# Side-chain mutations in a nanobody against a PTS EIIB type-3 domain

A surface that mixes carboxylates with exposed aromatic rings poses a chemical problem: its charged groups are costly to take out of water, whereas its rings benefit from burial. The site on this target, a PTS EIIB type-3 domain-containing protein from Eubacteriales, presented both, interspersed with small glycine and serine residues. The binder was a nanobody (VHH). All structures and binding outcomes described here were predicted by computer, and none was measured.

Target sequence: MKIYLFCSGGFSTSLLANKMSEAYKDKGRSDVTVEAMDFGSLDSVIEEADVIVLAPQIAWAKEQVEEDYPGKKVYLLTIQEFGSMDGNMIVEKIEKGE

Starting nanobody sequence: EVQLVESGGGLVQTGDSLRLSCAASGSLSDVKWMAWFRQAPGKQRELVARVMNDGRKRYADFAKVRFTISRDTAKQTVYLQMSSLRPEDTAVYYCAVNANQRLYWGQGTQVTVSS

Structure prediction before any mutation:
Amino acid sequence: MKIYLFCSGGFSTSLLANKMSEAYKDKGRSDVTVEAMDFGSLDSVIEEADVIVLAPQIAWAKEQVEEDYPGKKVYLLTIQEFGSMDGNMIVEKIEKGE
Amino acid sequence: EVQLVESGGGLVQTGDSLRLSCAASGSLSDVKWMAWFRQAPGKQRELVARVMNDGRKRYADFAKVRFTISRDTAKQTVYLQMSSLRPEDTAVYYCAVNANQRLYWGQGTQVTVSS
């Protein structure tokens, strides 16, 4: 399962992506990868992406992604969720919605 | 380095028209789309209109009738023609370009519509 976490330039989401990866590993899910990317690169990974996670700074992107790529799973993090850097909480949110 | 420069904002009256322009300085390759977004105080930034590299256009519901996006590919410029402006259109308008596998933003131009 491939998860991509997106933001728009000037922000780093690598720390949160690492925490989510660790949370999945702790659950025994070594089949799950989480990568941080700039939103401008979405087209290069969309075919292989199973889950799209959006940082709150790009909240506008949720509707755009859902319309451009119907059927993709898209999660928009709240400011509180993103700021918490709680990988376990976010992983639980994703797993409940599958 | 790519920079986006918006122009054409200002203070206008209800019912007026404005044309926003956004020009890219620097080289753009692999352009996916160009767009206008807006952000009012205390609100999330929202899409106004987007034009794809193949010319397909998309408008937010509030913009479908009153606004027109267009571009001049040779000048690397995107335009937003706004008509029948209302006070609720008051916002900072941002140019955005998805090119070079990046998302570029302009600095924004203020549009203020008085009643």
């Amino acid at each position: 399962m491939k998860i991509y976490l997106f933001c728009s330039g000037g922000f780093s989401t690598s720390l949160l992506a690492n925490k989510m990866s660790e949370a999945y590993k702790d659950k025994g899910r070594s089949d799950v990868t989480v990568e941080a990317m700039d939103f401008g690169s979405l087209d290069s990974v969309i075919e292989e992406a199973d889950v799209i996670v959006l940082a709150p700074q790009i909240a506008w992107a949720k509707e755009q992604v859902e319309e451009d790529y119907p059927g993709k799973k898209v999660y928009l993090l709240t400011i509180q969720e993103f700021g918490s850097m709680d990988g376990n909480m976010i992983v639980e949110k994703i797993e409940k919605g599958e | 380095e790519v920079q986006l420069v918006e122009s054409g904002g200002g203070l206008v009256q209800t019912g007026d028209s404005l044309r926003l322009s956004c020009a890219a300085s620097g080289s753009l390759s692999d352009v996916k789309w160009m767009a206008w977004f807006r952000q009012a105080p205390g609100k999330q930034r929202e899409l106004v209109a987007r034009v794809m590299n193949d010319g397909r256009k998309r408008y937010a519901d509030f913009a479908k009738v009153r606004f027109t996006i267009s571009r001049d590919t040779a000048k690397q410029t995107v335009y937003l023609q706004m008509s029948s402006l209302r006070p609720e259109d008051t916002a900072v308008y941002y140019c955005a370009v998805n090119a070079n596998q990046r998302l570029y933003w302009g600095q924004g131009t203020q549009v203020t519509v008085s009643s």

Residues were numbered sequentially along each chain, without an antibody numbering scheme. In the starting model, the nanobody's Phe37, Leu103 and Trp105 gathered around target Trp60, while its Arg50 and Arg58 formed salt bridges with target Glu63, Glu67 and Asp68. Each design was made by mutating the template, meaning the best nanobody so far, and was compared with it.

## Ser33, Leu58 and Arg101

Serine in place of Trp33, leucine in place of Arg58 and arginine in place of Gln101 were together predicted to weaken binding greatly. Arg58 had formed salt bridges with target Glu63 and Glu67, which leucine could not supply. Trp33 had only grazed target Gln64, and the Gln101 backbone had hydrogen-bonded to target Ser41. The design could not be placed reliably on the target, and the three effects could not be separated.

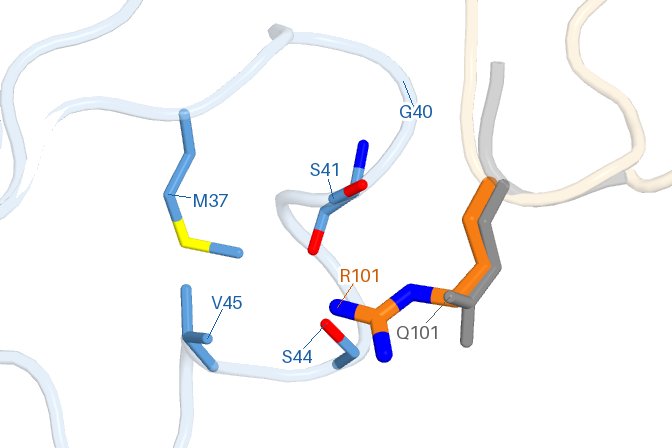
Arginine (new, orange) in place of Gln101 (old, gray), overlaid on the template's pose near target Gly40, Ser41 and Ser44 (blue). The close-ups each come from a single predicted structure, whose polar contacts are dashed; the text goes by what most predictions agree on, which may be fewer bonds.

## Tyr32 and Tyr58

With tyrosine in place of both Lys32 and Arg58, the design scored far below the template. Lys32, in CDR1, had made only marginal contact with target Asp43, so the loss of the Arg58 salt bridges seemed the likelier cause. Both mutations, however, removed positive charge near target acids, and no dependable complex emerged.

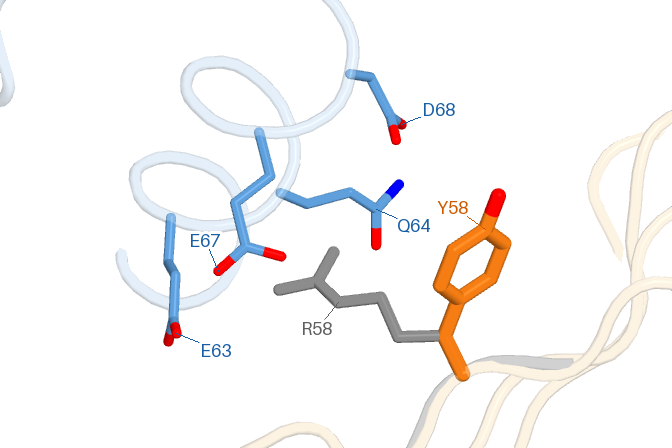
Tyrosine in place of Arg58, overlaid on the template's pose beside target Glu63, Gln64, Glu67 and Asp68.

## Arg32, Lys101 and Tyr102

Arginine in place of Lys32, lysine in place of Gln101 and tyrosine in place of Arg102 were predicted to boost binding. Arg32 lay against target Asp43 and formed a salt bridge, plausibly because its broad guanidinium group reached the carboxylate more readily than lysine had.

In CDR3, Lys101 kept the backbone hydrogen bond to target Ser41, added another between the two backbones and rested against target Ser44. Tyr102 packed against target Asp38, which arginine had merely brushed, and the unchanged Asn98 settled onto target Gly40. No single mutation could be credited, and all three entered the template.

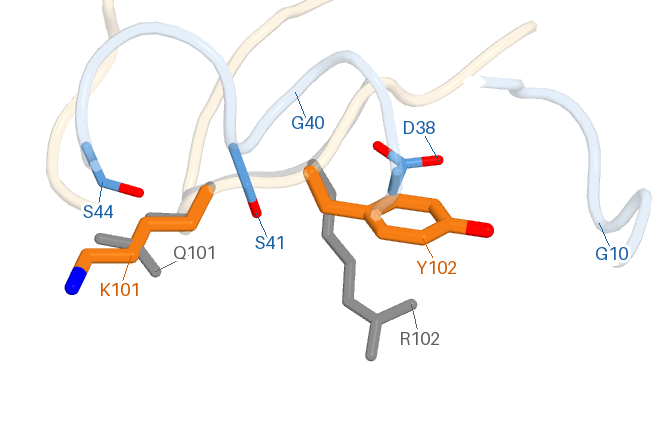
Lysine in place of Gln101 and tyrosine in place of Arg102, with target Asp38, Gly40, Ser41 and Ser44.

## Tyr50, Ser58 and Asn103

Tyrosine in place of Arg50, serine in place of Arg58 and asparagine in place of Leu103 were expected to reduce affinity sharply. The two CDR2 arginines had paired with target Glu63, Glu67 and Asp68, while Leu103 had covered part of target Trp60. Removing charged and nonpolar contacts at once probably explained the absence of a credible bound model.

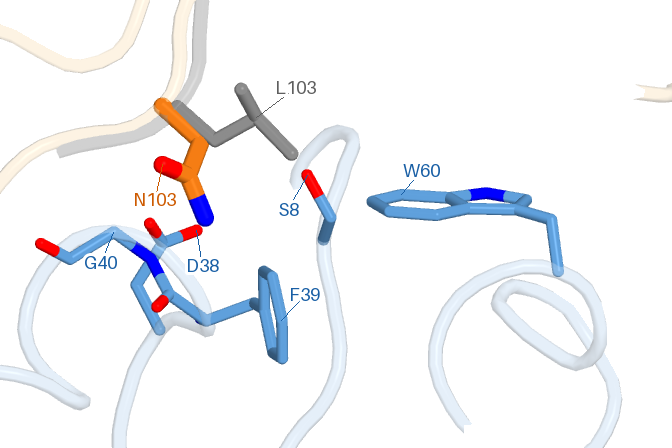
Asparagine in place of Leu103, superposed on the template's pose near target Asp38, Phe39 and Trp60.

## Tyr50, Tyr58 and Ser102

A design with tyrosine in place of both Arg50 and Arg58, and serine in place of Tyr102, scored far below the template. Its binding mode was unresolved. Tyrosine could in principle hydrogen-bond to the target's carboxylates but offered no opposing charge, and serine lacked the bulk that Tyr102 had set against target Asp38.

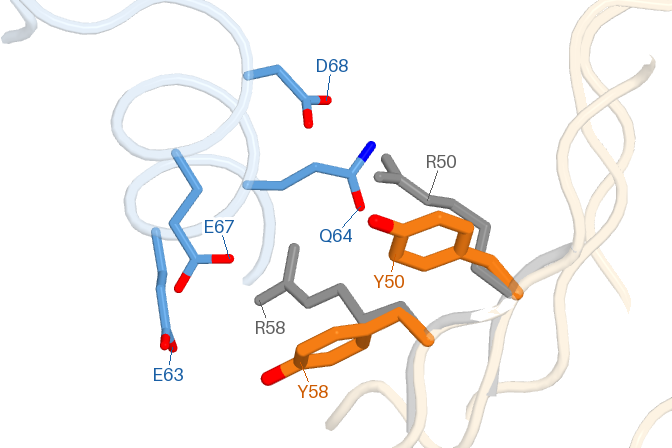
Tyrosines in place of Arg50 and Arg58, overlaid on the template's pose by target Glu63, Glu67 and Asp68.

## Lys32, Thr52 and Val98

Lysine in place of Arg32, threonine in place of Met52 and valine in place of Asn98 left predicted binding essentially unchanged. Lys32 still touched target Asp43, but without the salt bridge. Val98 stayed against target Gly40 while giving up asparagine's hydrogen bond to its backbone, and position 52 made no consistent contact before or after. New packing of Lys101 against target Ser41 may have offset the losses. The template was retained.

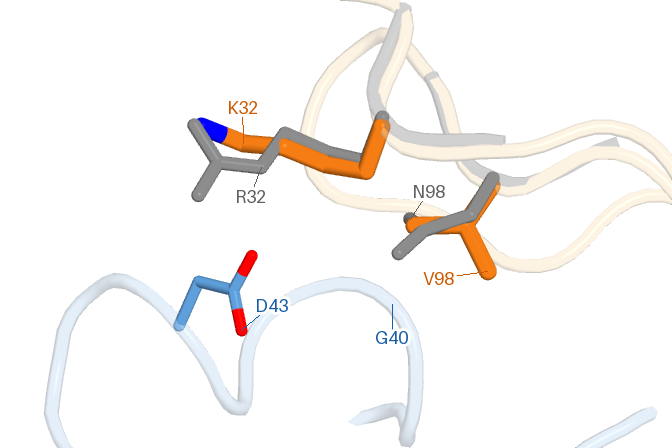
Valine in place of Asn98 and lysine in place of Arg32, with target Gly40 and Asp43.

## Asp52 and Val98

Aspartate in place of Met52, combined with valine in place of Asn98, was predicted to strengthen binding. Val98 again met target Gly40 without a hydrogen bond, and Asp52, like methionine, had no lasting target partner. Elsewhere, Trp33 gained packing against target Trp60, as did Lys101 against target Ser41. Arg58 exchanged its salt bridge to target Glu63 for one to Asp68, and Arg50 lost its packing against target Gln64.

Asp52 may have acted indirectly by repositioning nearby nanobody side chains. The preceding design also contained Val98 but differed at both positions 32 and 52, so neither mutation was isolated. Both were carried forward.

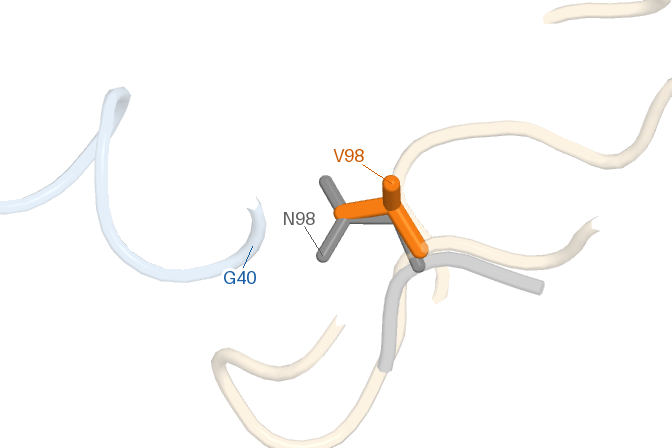
Valine in place of Asn98, beside target Gly40.

## Val33, Lys58 and Tyr103

Valine in place of Trp33, lysine in place of Arg58 and tyrosine in place of Leu103 were predicted to diminish binding severely. In the template, Trp33 met target Trp60, Leu103 met target Phe39 and Trp60, and Arg58 bridged target Glu67 and Asp68. The design conserved charge yet found no convincing orientation, suggesting that side-chain shape mattered at one or more of these positions.

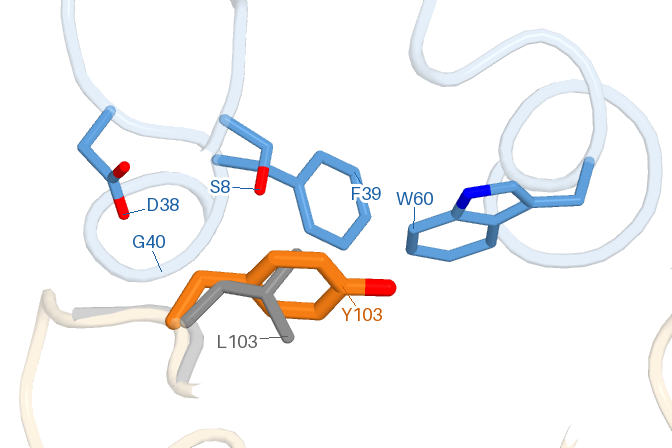
Tyrosine in place of Leu103, laid onto the template's pose near target Asp38, Phe39 and Trp60.

## Asn103

On its own, asparagine in place of Leu103 scored far below the template. Leucine had packed against target Phe39 and Trp60 while its backbone hydrogen-bonded to target Asp38. No trustworthy complex was obtained, but a polar amide of similar size was presumably a poor partner for those rings.

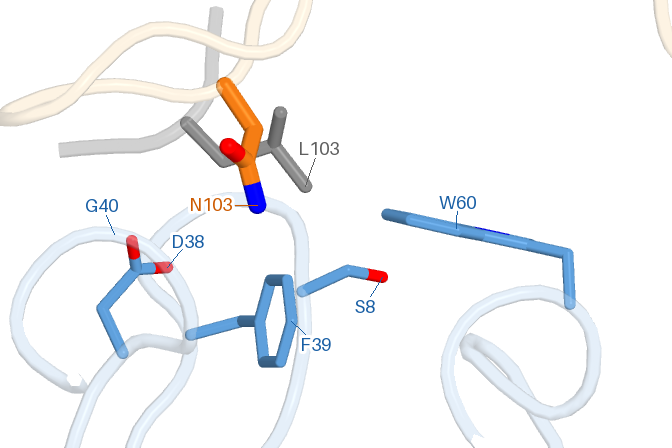
Asparagine in place of Leu103, with target Ser8, Asp38, Phe39, Gly40 and Trp60.

## Tyr33 and Gly102

Tyrosine in place of Trp33 and glycine in place of Tyr102 were expected to reduce affinity substantially. The first shrank the ring that had met target Trp60. The second removed the side chain next to target Asp38 and may have loosened CDR3. Either could have been responsible, and the bound geometry remained uncertain.

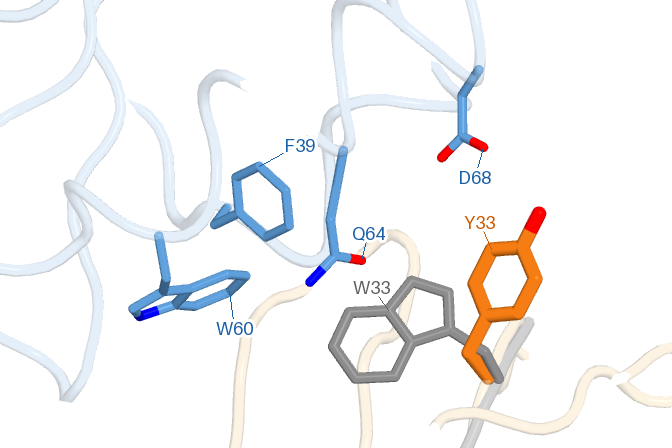
Tyrosine in place of Trp33, superposed on the template's pose near target Phe39, Trp60 and Gln64.

## Val50

Valine in place of Arg50 was predicted to weaken binding greatly. Arginine had supplied a hydrogen bond to target Gln64 and a salt bridge to target Asp68, neither available to a short hydrocarbon. This mutation alone left no well-defined complex, implying that these polar contacts helped anchor the nanobody.

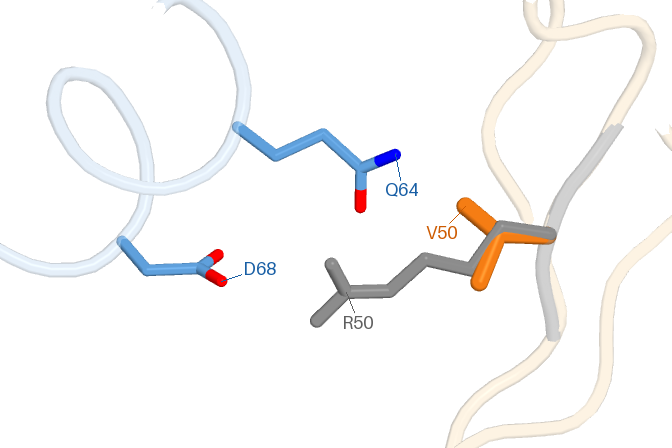
Valine in place of Arg50, overlaid on the template's pose beside target Gln64 and Asp68.

## Thr58

The design with threonine in place of Arg58 scored far below the template. It gave no reliable bound structure, probably because threonine was neutral and too short to span target Glu67 and Asp68 as arginine had. This supported a role for position 58 in the earlier combined losses.

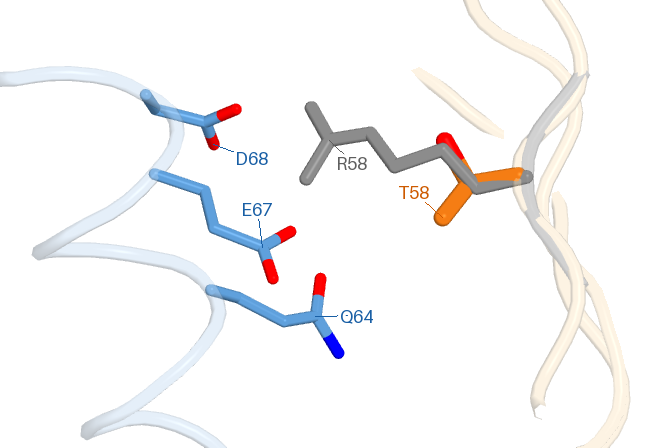
Threonine in place of Arg58, laid onto the template's pose by target Gln64, Glu67 and Asp68.

## Lys32 and Leu50

Lysine in place of Arg32 and leucine in place of Arg50 were predicted to diminish binding steeply. The arginines had paired with target Asp43 and Asp68, respectively, and without them the nanobody's placement was uncertain. Lys32 had been tolerated in an earlier combination whereas Val50 had not been tolerated alone, making Leu50 the likelier cause.

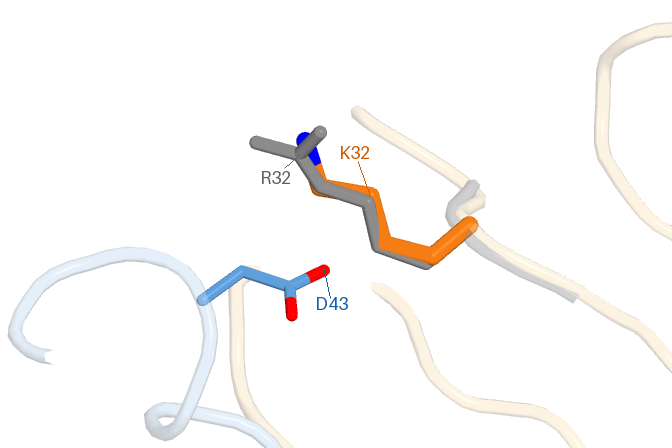
Lysine in place of Arg32, overlaid on the template's pose next to target Asp43.

## Phe103

Phenylalanine in place of Leu103 scored far below the template. The ring still met target Trp60, but the contact with target Phe39 and the backbone hydrogen bond to target Asp38 disappeared. Val98 left target Gly40, and Lys101 traded its hydrogen bonds with target Ser41 for a backbone bond to Gly40. The larger, rigid side chain appeared to displace CDR3, so hydrophobicity alone seemed insufficient.

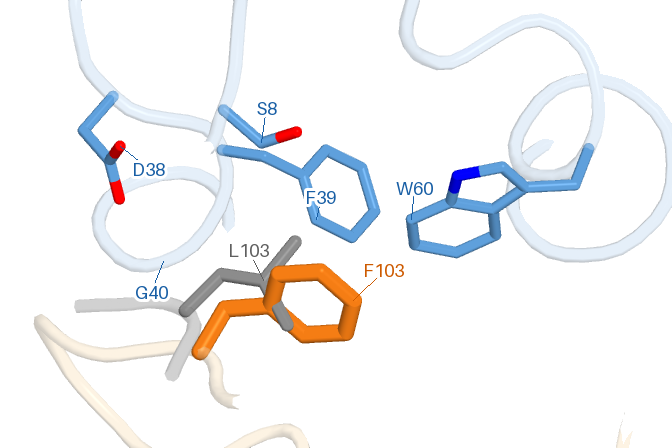
Phenylalanine in place of Leu103, with target Asp38, Phe39, Gly40 and Trp60.

## Phe33, His102 and Arg103

Phenylalanine in place of Trp33, histidine in place of Tyr102 and arginine in place of Leu103 were expected to reduce affinity greatly. Smaller rings replaced those that had met target Trp60 and Asp38, and a charge replaced the hydrocarbon beside target Phe39 and Trp60. That charge was a plausible liability, although no dependable structure was available to apportion the effect.

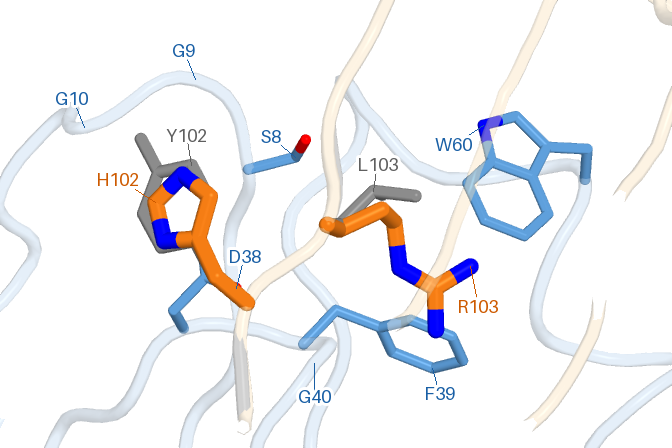
Arginine in place of Leu103 and histidine in place of Tyr102, superposed on the template's pose near target Asp38, Phe39 and Trp60.

## Met103

Methionine in place of Leu103 was expected to enhance affinity. It preserved both the packing against target Phe39 and Trp60 and the backbone hydrogen bond to target Asp38. In addition, Trp33 reached target Phe39 and Arg58 gained a hydrogen bond to target Gln64. Because position 103 kept the same partners, the likely benefit was that a flexible, unbranched side chain let the surrounding interface settle. The mutation was kept.

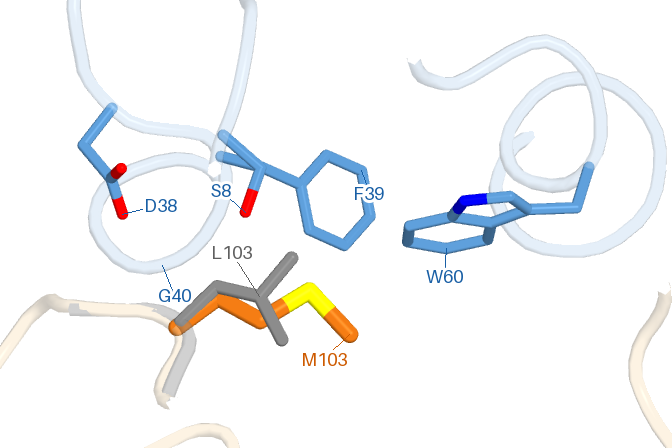
Methionine in place of Leu103, with target Asp38, Phe39 and Trp60.

## Arg32, Asp52, Val98, Lys101, Tyr102 and Met103 together

The Met103 design was the best overall. It scored far above the starting nanobody, and its interface was predicted with confidence.

Final nanobody sequence: EVQLVESGGGLVQTGDSLRLSCAASGSLSDVRWMAWFRQAPGKQRELVARVDNDGRKRYADFAKVRFTISRDTAKQTVYLQMSSLRPEDTAVYYCAVVANKYMYWGQGTQVTVSS

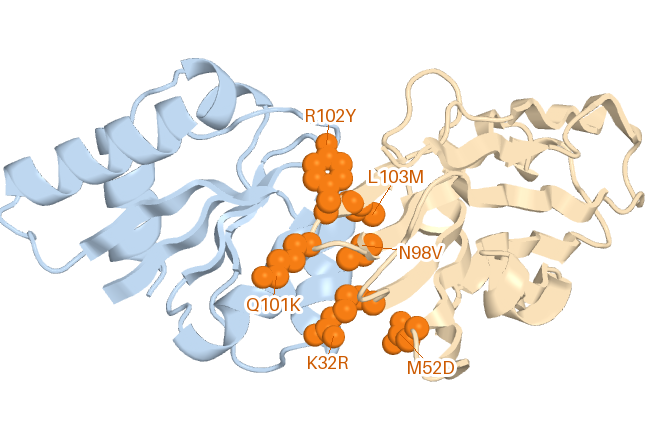
The whole final complex, with the target pale blue, the nanobody pale orange and side chains that differ from the start as orange spheres.

The predictions favored a binder that covered target Phe39 and Trp60 with nonpolar side chains and met the neighboring acids with arginines. The cover came from nanobody Trp33, the untested framework residues Phe37 and Trp105, and a medium-sized, flexible side chain at 103, where methionine surpassed leucine. Arg50 and Arg58 engaged target Gln64, Glu67 and Asp68, and single mutations supported the importance of each.

Arg32 against target Asp43, and Val98, Lys101 and Tyr102 along the target segment from Asp38 to Ser44, were favored only in combinations, as was the noncontacting Asp52. The predictions argued most clearly against removing either CDR2 arginine or placing a polar or bulky aromatic residue at 103. Smaller residues at 33 and 102 were also disfavored, although they were never examined alone.